# Mutating a minibinder against an SGNH hydrolase-type esterase domain-containing protein

The target was an SGNH hydrolase-type esterase domain-containing protein from Spirochaetota.

Target sequence: MRPKTHKLSSIIKKNTFTLWLHAGDSISEDNHCTEGYPNYLRLADNVLRPVFSKKKYSIFNTAVGGRKLADEVLVLNDKLHKFQPDFISLMFGMNDSAAGSAALDEFIINLRKTADILKEYAKPCVFFTQNPLDYRCDIKAINCRKDYPLFAKAVTATCIKEKIPLVDIYTQWKAEVLEKDNNEHFKLMHDAVHPNHKGHEYIFQIIRKKILGV

Starting binder sequence: MKKKSKAEQKELIEKARKGVKKVVKLLDIALDDEFIENFDEEIQNAYKNFKKNPDDPDAVKEFAKVLYQYSDVFMNFLDDETEEVLDQLYD

Co-folded model of the target and the binder:
């Protein structure tokens, strides 16, 4: 049977209350490089709120700037059991990649551990890859993240292997924006790493289409 | 749920072939061969068989079935048109 039941709107309709817990880094933090405009999670909240009563759901954004999957994997199980979310999303890889390709094996191990934790918890979940870098900006941030594309690919490959639902923002952004016109990519970026508010709108539209159901 | 004629099945398989080609194009952008070698045999074999024989209806059906069974895993690679075709083939 096809797993269409992972749409967030369907989960909210079935539950008395739905808690969506997100774990991530600065790309997921509220007001990080978005110039005061909503980030992609706030945009998701903005489209869900007119459809559902205030008492039907909440989005709990636990993202912390600079956070790595290596940090999250240590606390994820405790976080899930303490907060009992009905839907879980994760977005990591950019900061793990700053240690270079030497950290890739550890990152893949941590992805597998994350998958095991999510499977044992057994609630709907999704992993997001992240935006591509802007190689024309801050050379220092780019130099330490030269291997970031391998980390984004590792997320995609591990999620497919472990059967974890995936929204592959990196691949979609690369195919639809970067490879068509580099200047369109630049318009979506605040700095080398972080999307601006237009980049967050783009991420939101991908997430809306794939998982929100509104 | 009416049975589809052989002509209707052939038409759906051709639509599926187009959808599967779009998915493979995105997967080739997303992943290196080394990562694909680590997939479950079912997924790996379906992907490889389609790439070798993209016009073979059996190769098309094999990978389309994988995409249908694991559609939330592959959801970023599936557009609405392809999902509709998969539903018509396998629902």
């Amino acid at each position: 049977m096809r797993p269409k039941t992972h749409k967030l709107s369907s989960i909210i309709k079935k539950n008395t209350f739905t808690l969506w817990l997100h774990a991530g880094d600065s790309i997921s933090e509220d007001n990080h490089c978005t110039e005061g405009y909503p980030n992609y999670l706030r945009l998701a909240d903005n489209v869900l709120r007119p459809v559902f009563s205030k008492k039907k759901y909440s989005i709990f954004n636990t993202a912390v700037g600079g956070r790595k999957l290596a940090d999250e994997v240590l606390v994820l199980n405790d976080k899930l059991h303490k907060f009992q979310p009905d839907f879980i999303s994760l977005m990591f890889g950019m900061n793990d990649s700053a240690a270079g390709s030497a950290a890739l094996d550890e990152f893949i191990i941590n992805l597998r551990k994350t998958a095991d934790i999510l499977k044992e918890y057994a609630k709907p979940c999704v992993f997001f890859t992240q935006n591509p870098l802007d190689y024309r900006c801050d050379i220092k941030a780019i130099n330490c993240r030269k291997d970031y594309p391998l980390f984004a690919k590792a997320v995609t490959a591990t999620c497919i292997k472990e059967k974890i639902p995936l929204v592959d923002i990196y691949t979609q952004w690369k195919a639809e924006v970067l490879e068509k016109d580099n200047n369109e990519h630049f318009k979506l970026m605040h700095d080398a790493v972080h999307p601006n508010h237009k980049g967050h709108e783009y991420i939101f539209q991908i997430i809306r289409k794939k998982i929100l159901g509104v | 749920m009416k049975k589809k004629s052989k002509a209707e099945q052939k038409e759906l398989i051709e639509k599926a072939r187009k959808g599967v080609k779009k998915v493979v194009k995105l997967l080739d952008i997303a992943l290196d061969d080394e990562f694909i070698e680590n997939f479950d045999e079912e997924i790996q074999n379906a992907y490889k068989n389609f790439k070798k024989n993209p016009d073979d209806p059996d190769a098309v059906k094999e990978f389309a079935k994988v995409l249908y069974q694991y559609s939330d895993v592959f959801m970023n690679f599936l557009d609405d048109e392809t999902e509709e075709v998969l539903d018509q083939l396998y629902d």

All structures of the binder with its target were computed models, and the binding outcomes drawn from them are predictions, not measurements.

## Trial 1: lysine in place of Phe35

Lysine in place of the binder's Phe35, in helix 2, reduced predicted binding relative to the starting design. The phenylalanine had rested against Lys153, Ala154 and Ala157 on a target helix. The mutant could not be placed reliably, so its contacts were unknown. A positive charge probably suited neither the small nonpolar alanines nor the neighbouring lysine. The starting design was kept.

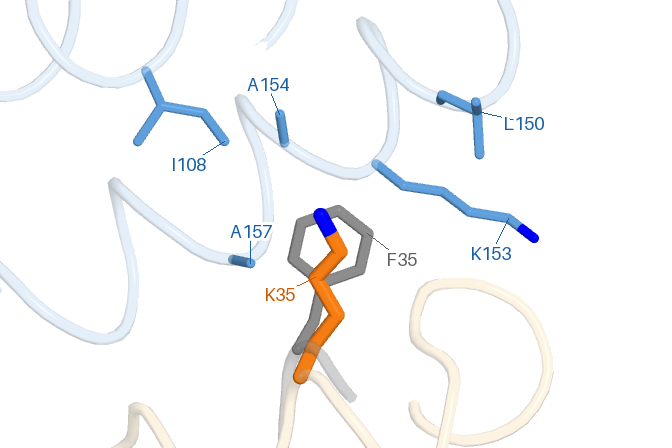
Lysine in place of Phe35 near target Leu150, Lys153, Ala154 and Ala157, with the old side chain gray, the new one orange and the target's residues blue. Only one of the repeated predictions is pictured each time, with dashes for its possible hydrogen bonds; the discussion ignores those that don't recur across predictions.

## Trial 2: arginine in place of Tyr68 and lysine in place of Asp72

With arginine in place of Tyr68 and lysine in place of Asp72, the binder scored far below the starting design. Tyr68, in helix 4, had lain against the target's Arg2, and Asp72, in helix 5, against its Pro165. No dependable model of the new complex emerged. Added positive charge may have been repelled by the target's basic N-terminal segment, but neither mutation could be blamed individually. Both were dropped.

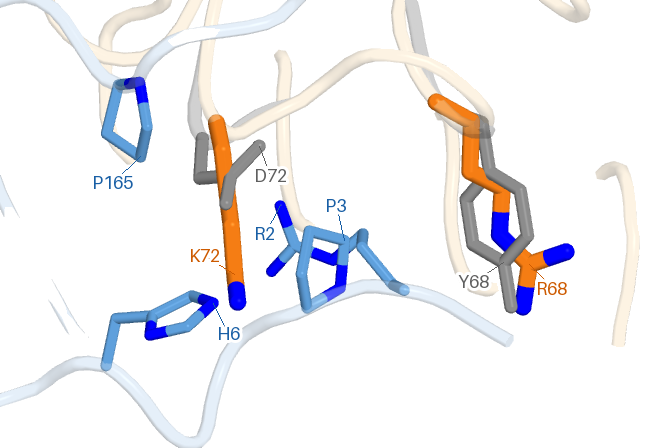
Arginine in place of Tyr68 and lysine in place of Asp72, overlaid on the earlier design's pose beside target Arg2, Pro3, His6 and Pro165.

## Trial 3: asparagine in place of Asp80

Predicted binding was essentially unchanged by asparagine in place of Asp80. Neither side chain at this helix 6 position made a lasting contact with the target, which probably explains why removing the charge mattered so little. Asp80 stayed.

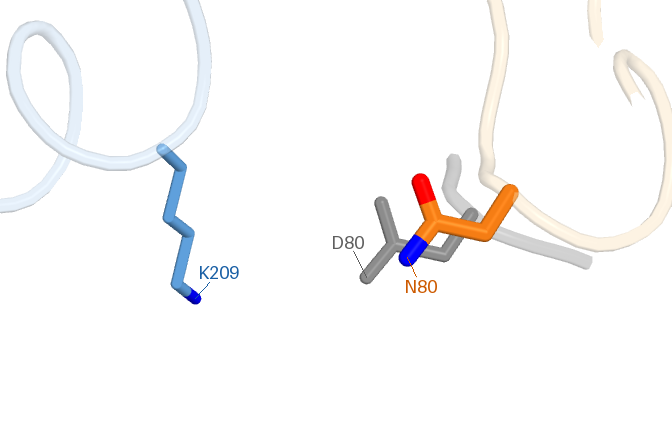
Asparagine in place of Asp80, shown with target Lys209.

## Trial 4: tyrosine in place of Phe77

Tyrosine in place of Phe77, in helix 5, brought a large increase in predicted affinity. The phenylalanine had leaned on the target's Asp168. Tyrosine kept that contact, added a hydrogen bond to Asp168 and also reached Thr171. Elsewhere, the binder's Leu26 met Thr171, and the backbone of its Asn76 bonded to the target's Gln172.

The two side chains differ only by a hydroxyl, so the likely benefit was a hydrogen-bond donor for the aspartate at no cost to the ring's fit. This became the best design so far.

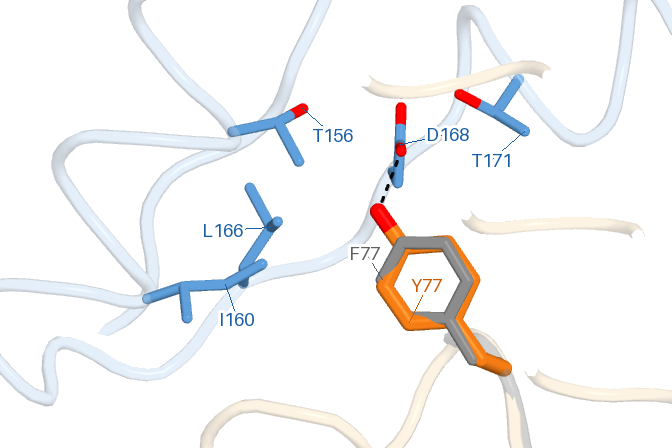
Tyrosine in place of Phe77 among target Thr156, Ile160, Leu166, Asp168 and Thr171.

## Trial 5: aspartate in place of Tyr68

A variant with aspartate in place of Tyr68 scored below the best design so far. The tyrosine had been touching the target's Met1 and Arg2 and hydrogen bonding to their backbone. Aspartate formed a salt bridge with Arg2 but gave up those bonds and the contact with Met1. The binder's Glu83 and Leu86 also engaged Arg2, while its Asp32 lost target Lys153 and its Asn38 lost target Lys161.

A complementary charge apparently could not make up for the reach and surface of the tyrosine, which was retained.

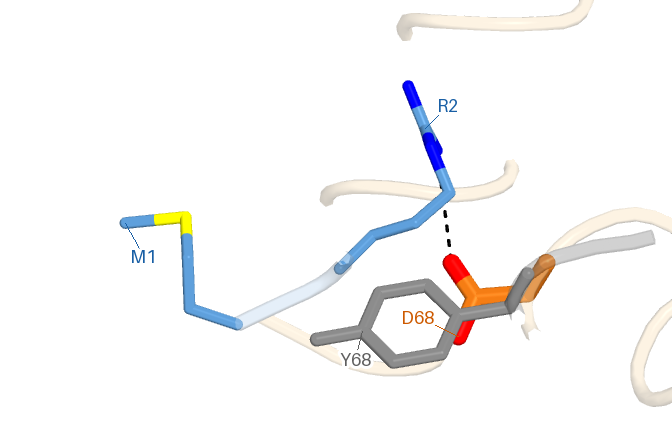
Aspartate in place of Tyr68 beside target Met1 and Arg2.

## Trial 6: asparagine in place of Asp72

Asparagine in place of Asp72 left predicted affinity about where it was. Both residues sat against the target's Pro3 and Lys4 and made a main-chain hydrogen bond with Pro3, and asparagine added one from its backbone to Thr5. Such bonds need no charged side chain, which may be why a neutral residue of similar shape was tolerated. The mutation was not adopted.

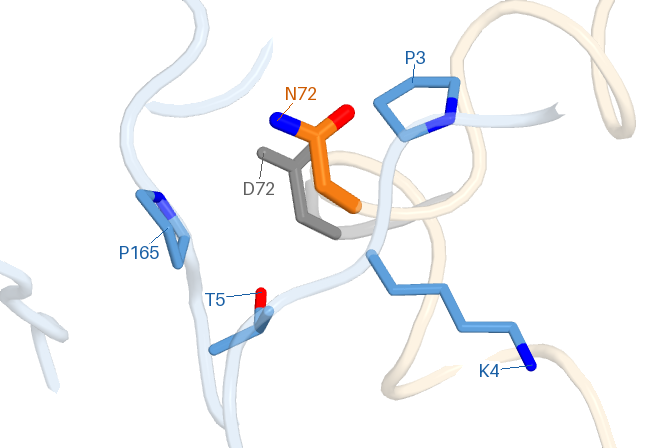
Asparagine in place of Asp72 with target Pro3, Lys4, Thr5 and Pro165.

## Trial 7: leucine in place of Phe39 and glycine in place of Ser71

Together, leucine in place of Phe39 and glycine in place of Ser71 improved predicted binding. In the loop after helix 2, Phe39 had covered the target's Ala157 and Ile160, whereas leucine held only Ile160. In helix 5, Ser71 had hydrogen bonded to target Arg2 and the backbone of Pro3, whereas glycine just grazed Thr5. The binder's Asp40 gained a salt bridge with Lys161, and its Asp72 a contact with Pro165.

Both mutated positions lost contacts, so their own interactions did not explain the gain. Smaller residues may have let their neighbours settle better. The pair was carried forward, with no way to divide the credit.

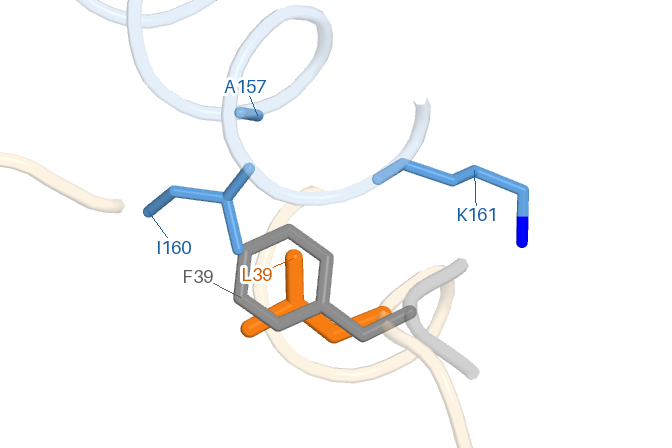
Leucine in place of Phe39 near target Ala157, Ile160 and Lys161.

## Trial 8: leucine in place of Asn38

Predicted affinity decreased with leucine in place of Asn38, in helix 2. The asparagine's backbone had hydrogen bonded to the target's Lys161, but leucine only brushed Arg112, Ala157 and Lys161. The binder's Phe35 picked up Leu150 and its Leu39 picked up Ala157, while its Asp72 lost Pro165. The nonpolar side chain seemed to find little to bury itself against at this charged edge, and the mutation was discarded.

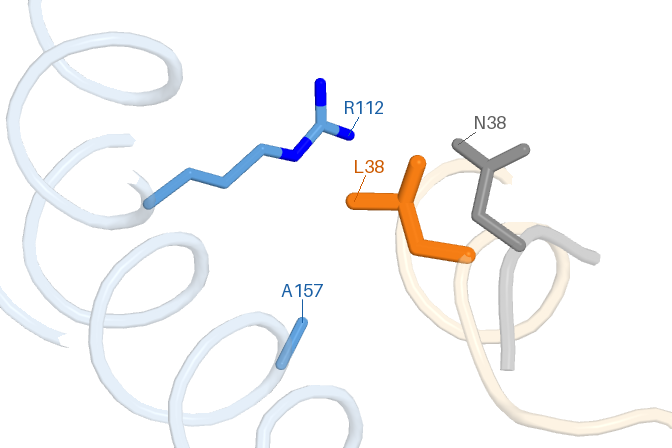
Leucine in place of Asn38 with target Arg112 and Ala157.

## Trial 9: methionine in place of Phe35

With methionine in place of Phe35, the binder scored level with the best design so far. Methionine kept the contacts with target Lys153 and Ala157 but not Ala154, and the binder's Asp32 lost its salt bridge with Lys153. Set beside the lysine of trial 1, this suggested that the position needed a sizeable nonpolar side chain, though not necessarily a ring. Phe35 remained.

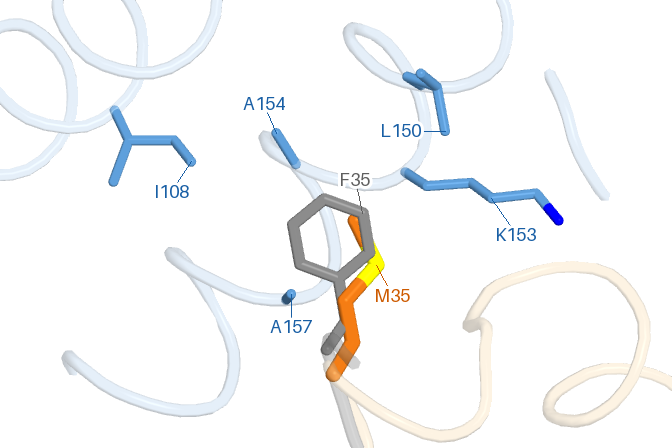
Methionine in place of Phe35 facing target Ile108, Leu150, Lys153, Ala154 and Ala157.

## Trial 10: aspartate in place of Met75

Aspartate in place of Met75, in helix 5, increased predicted affinity. The methionine had touched the target's Thr5 and bonded through its backbone to Lys210. Aspartate exchanged these for a salt bridge with Arg2. The binder's Asp72 moved from Pro165 back to Pro3 and Lys4, restoring its main-chain bond with Pro3, while its Tyr68 lost Met1 and the bond to Arg2's backbone.

An acid plausibly suited the basic N-terminal segment better than methionine did. Unlike in trial 5, the salt bridge was gained with the Tyr68 ring still against Arg2. This variant became the best design so far.

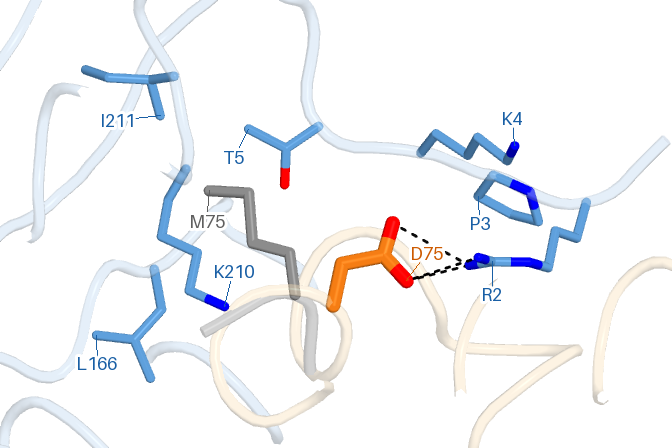
Aspartate in place of Met75 with target Arg2, Pro3, Lys4, Thr5, Leu166, Lys210 and Ile211.

## Trial 11: tryptophan in place of Gln69

Tryptophan in place of Gln69, in helix 4, made no real difference to predicted binding. Like the glutamine, it only skimmed the target's Pro3, so the large ring seemed to have no surface to cover. It was not taken forward.

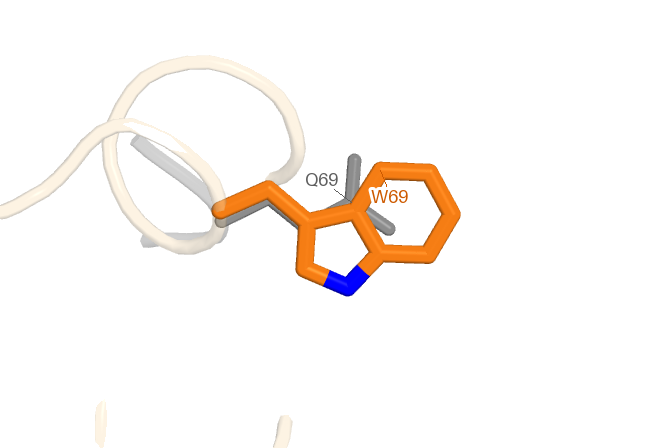
Tryptophan in place of Gln69, with no target residue near enough to be drawn.

## Trial 12: leucine in place of Asn38

Leucine in place of Asn38, now in the binder carrying Asp75, left predicted binding roughly unchanged. The backbone bond to target Lys161 again disappeared, leucine made only glancing contact with Arg112 and Lys161, and the binder's Phe35 again reached Leu150.

The same mutation had reduced predicted binding in trial 8, so its cost seemed to depend on the rest of the design, and the lost bond alone could not account for it. Leucine helped in neither setting, and Asn38 was kept.

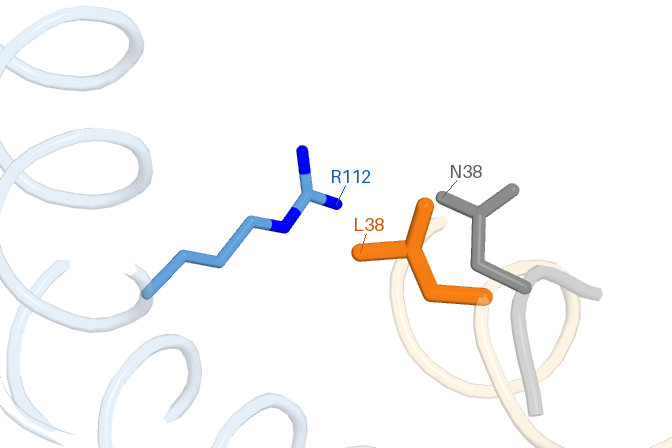
Leucine in place of Asn38 beside target Arg112.

## Trial 13: lysine in place of Leu26 and phenylalanine in place of Tyr77

Lysine in place of Leu26, combined with phenylalanine in place of Tyr77, sharply reduced predicted binding. Leu26, in helix 1, had rested on the target's Thr171, which lysine scarcely reached. Phenylalanine lost the tyrosine's hydrogen bond and contact with Asp168 and lay against Ile160 and Leu166 instead. The binder's Ile29 also lost Lys174 and Ala175, and its Asn76 lost a bond to the backbone of Leu166. New contacts from binder Leu39 and Tyr68 did not compensate.

The result agreed with the value of the hydroxyl seen in trial 4, although the lysine may have contributed by loosening helix 1. Neither mutation was kept.

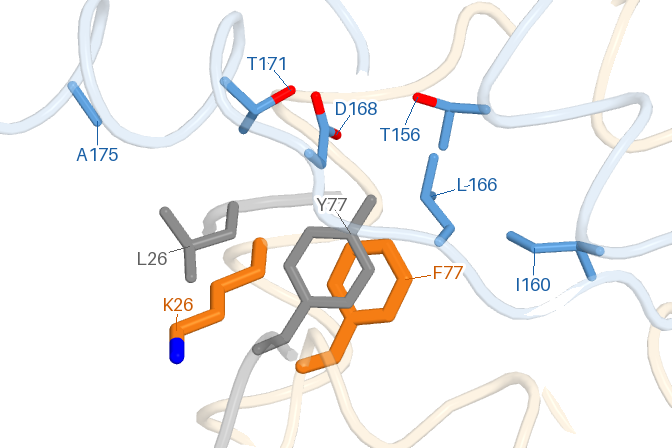
Lysine in place of Leu26 and phenylalanine in place of Tyr77, with target Thr156, Ile160, Leu166, Asp168, Thr171 and Ala175.

## Trial 14: glutamate in place of Gln69

Predicted affinity held about steady with glutamate in place of Gln69. Both residues made only marginal contact with target Pro3, and the binder's Asp72 lost its contact with Lys4. The acid formed no salt bridge, so the position appeared too peripheral for either charge or bulk to help. Gln69 stayed.

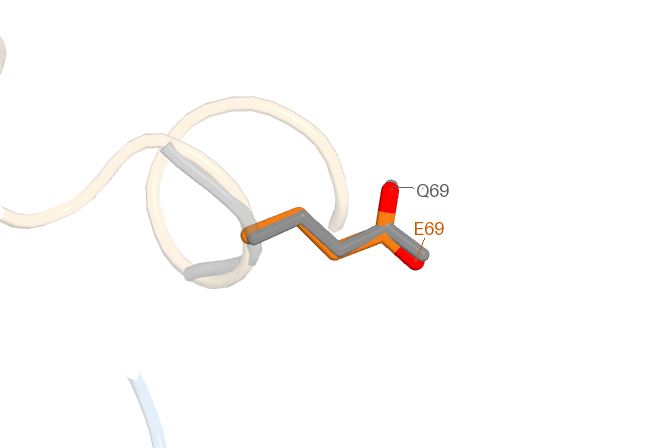
Glutamate in place of Gln69, with no target residue within drawing range.

## Trial 15: isoleucine in place of Asn76

The binder with isoleucine in place of Asn76, in helix 5, scored below the best design so far. The asparagine had hydrogen bonded to the backbone of target Leu166 and Asp168 while nestling against Leu166, Val167 and Lys210. Isoleucine lay against Val167 and bonded to Gln172 and Lys210 through its own backbone. The binder's Tyr68 and Asp75 made new contacts with the target's N-terminal segment, but the salt bridges from Asp75 to Arg2 and from Asp87 to Lys4 were lost.

Isoleucine has no amide to pair with the exposed backbone of the target's loop, which was a likely cause of the decline. Asn76 was retained.

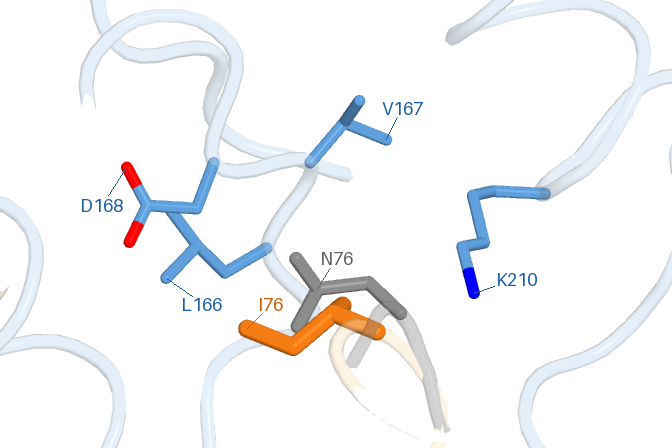
Isoleucine in place of Asn76 with target Leu166, Val167, Asp168 and Lys210.

## The final design

The best design overall came from trial 10 and scored far above the start, with a confidently predicted interface. It carried leucine in place of Phe39, glycine in place of Ser71, aspartate in place of Met75 and tyrosine in place of Phe77.

Final binder sequence: MKKKSKAEQKELIEKARKGVKKVVKLLDIALDDEFIENLDEEIQNAYKNFKKNPDDPDAVKEFAKVLYQYGDVFDNYLDDETEEVLDQLYD

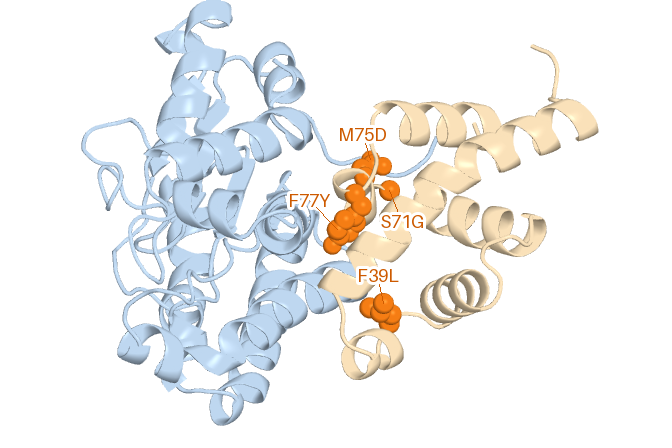
The whole final complex, with the target pale blue, the binder pale orange and the side chains that differ from the start as orange spheres.

## What this target wants from a binder

The predictions favored polar partners for the target's loop from Leu166 to Asp168. The clearest was tyrosine at binder position 77, hydrogen bonding to Asp168, alongside asparagine at 76, bonding to the loop's backbone.

Along the target's helices, the models favored nonpolar side chains. Phenylalanine or methionine at binder position 35 covered Lys153 and Ala157, while binder Leu39, Val73 and Phe74 gathered around Ile160, and binder Leu26, Ile29 and Ala30 around Thr171. Leucine at 39 was tested only together with glycine at 71.

At the target's basic N-terminus, the predictions favored aspartate at binder position 75, paired with Arg2, and tyrosine at 68. Binder Glu83 and Asp87 added salt bridges to Arg2 and Lys4, and position 72 accepted aspartate or asparagine.

The predictions argued against lysine at 35, aspartate at 68, isoleucine at 76, arginine at 68 combined with lysine at 72, and lysine at 26 combined with phenylalanine at 77. Leucine at 38 was neutral at best, and the mutations tried at the peripheral positions 69 and 80 offered no predicted gain.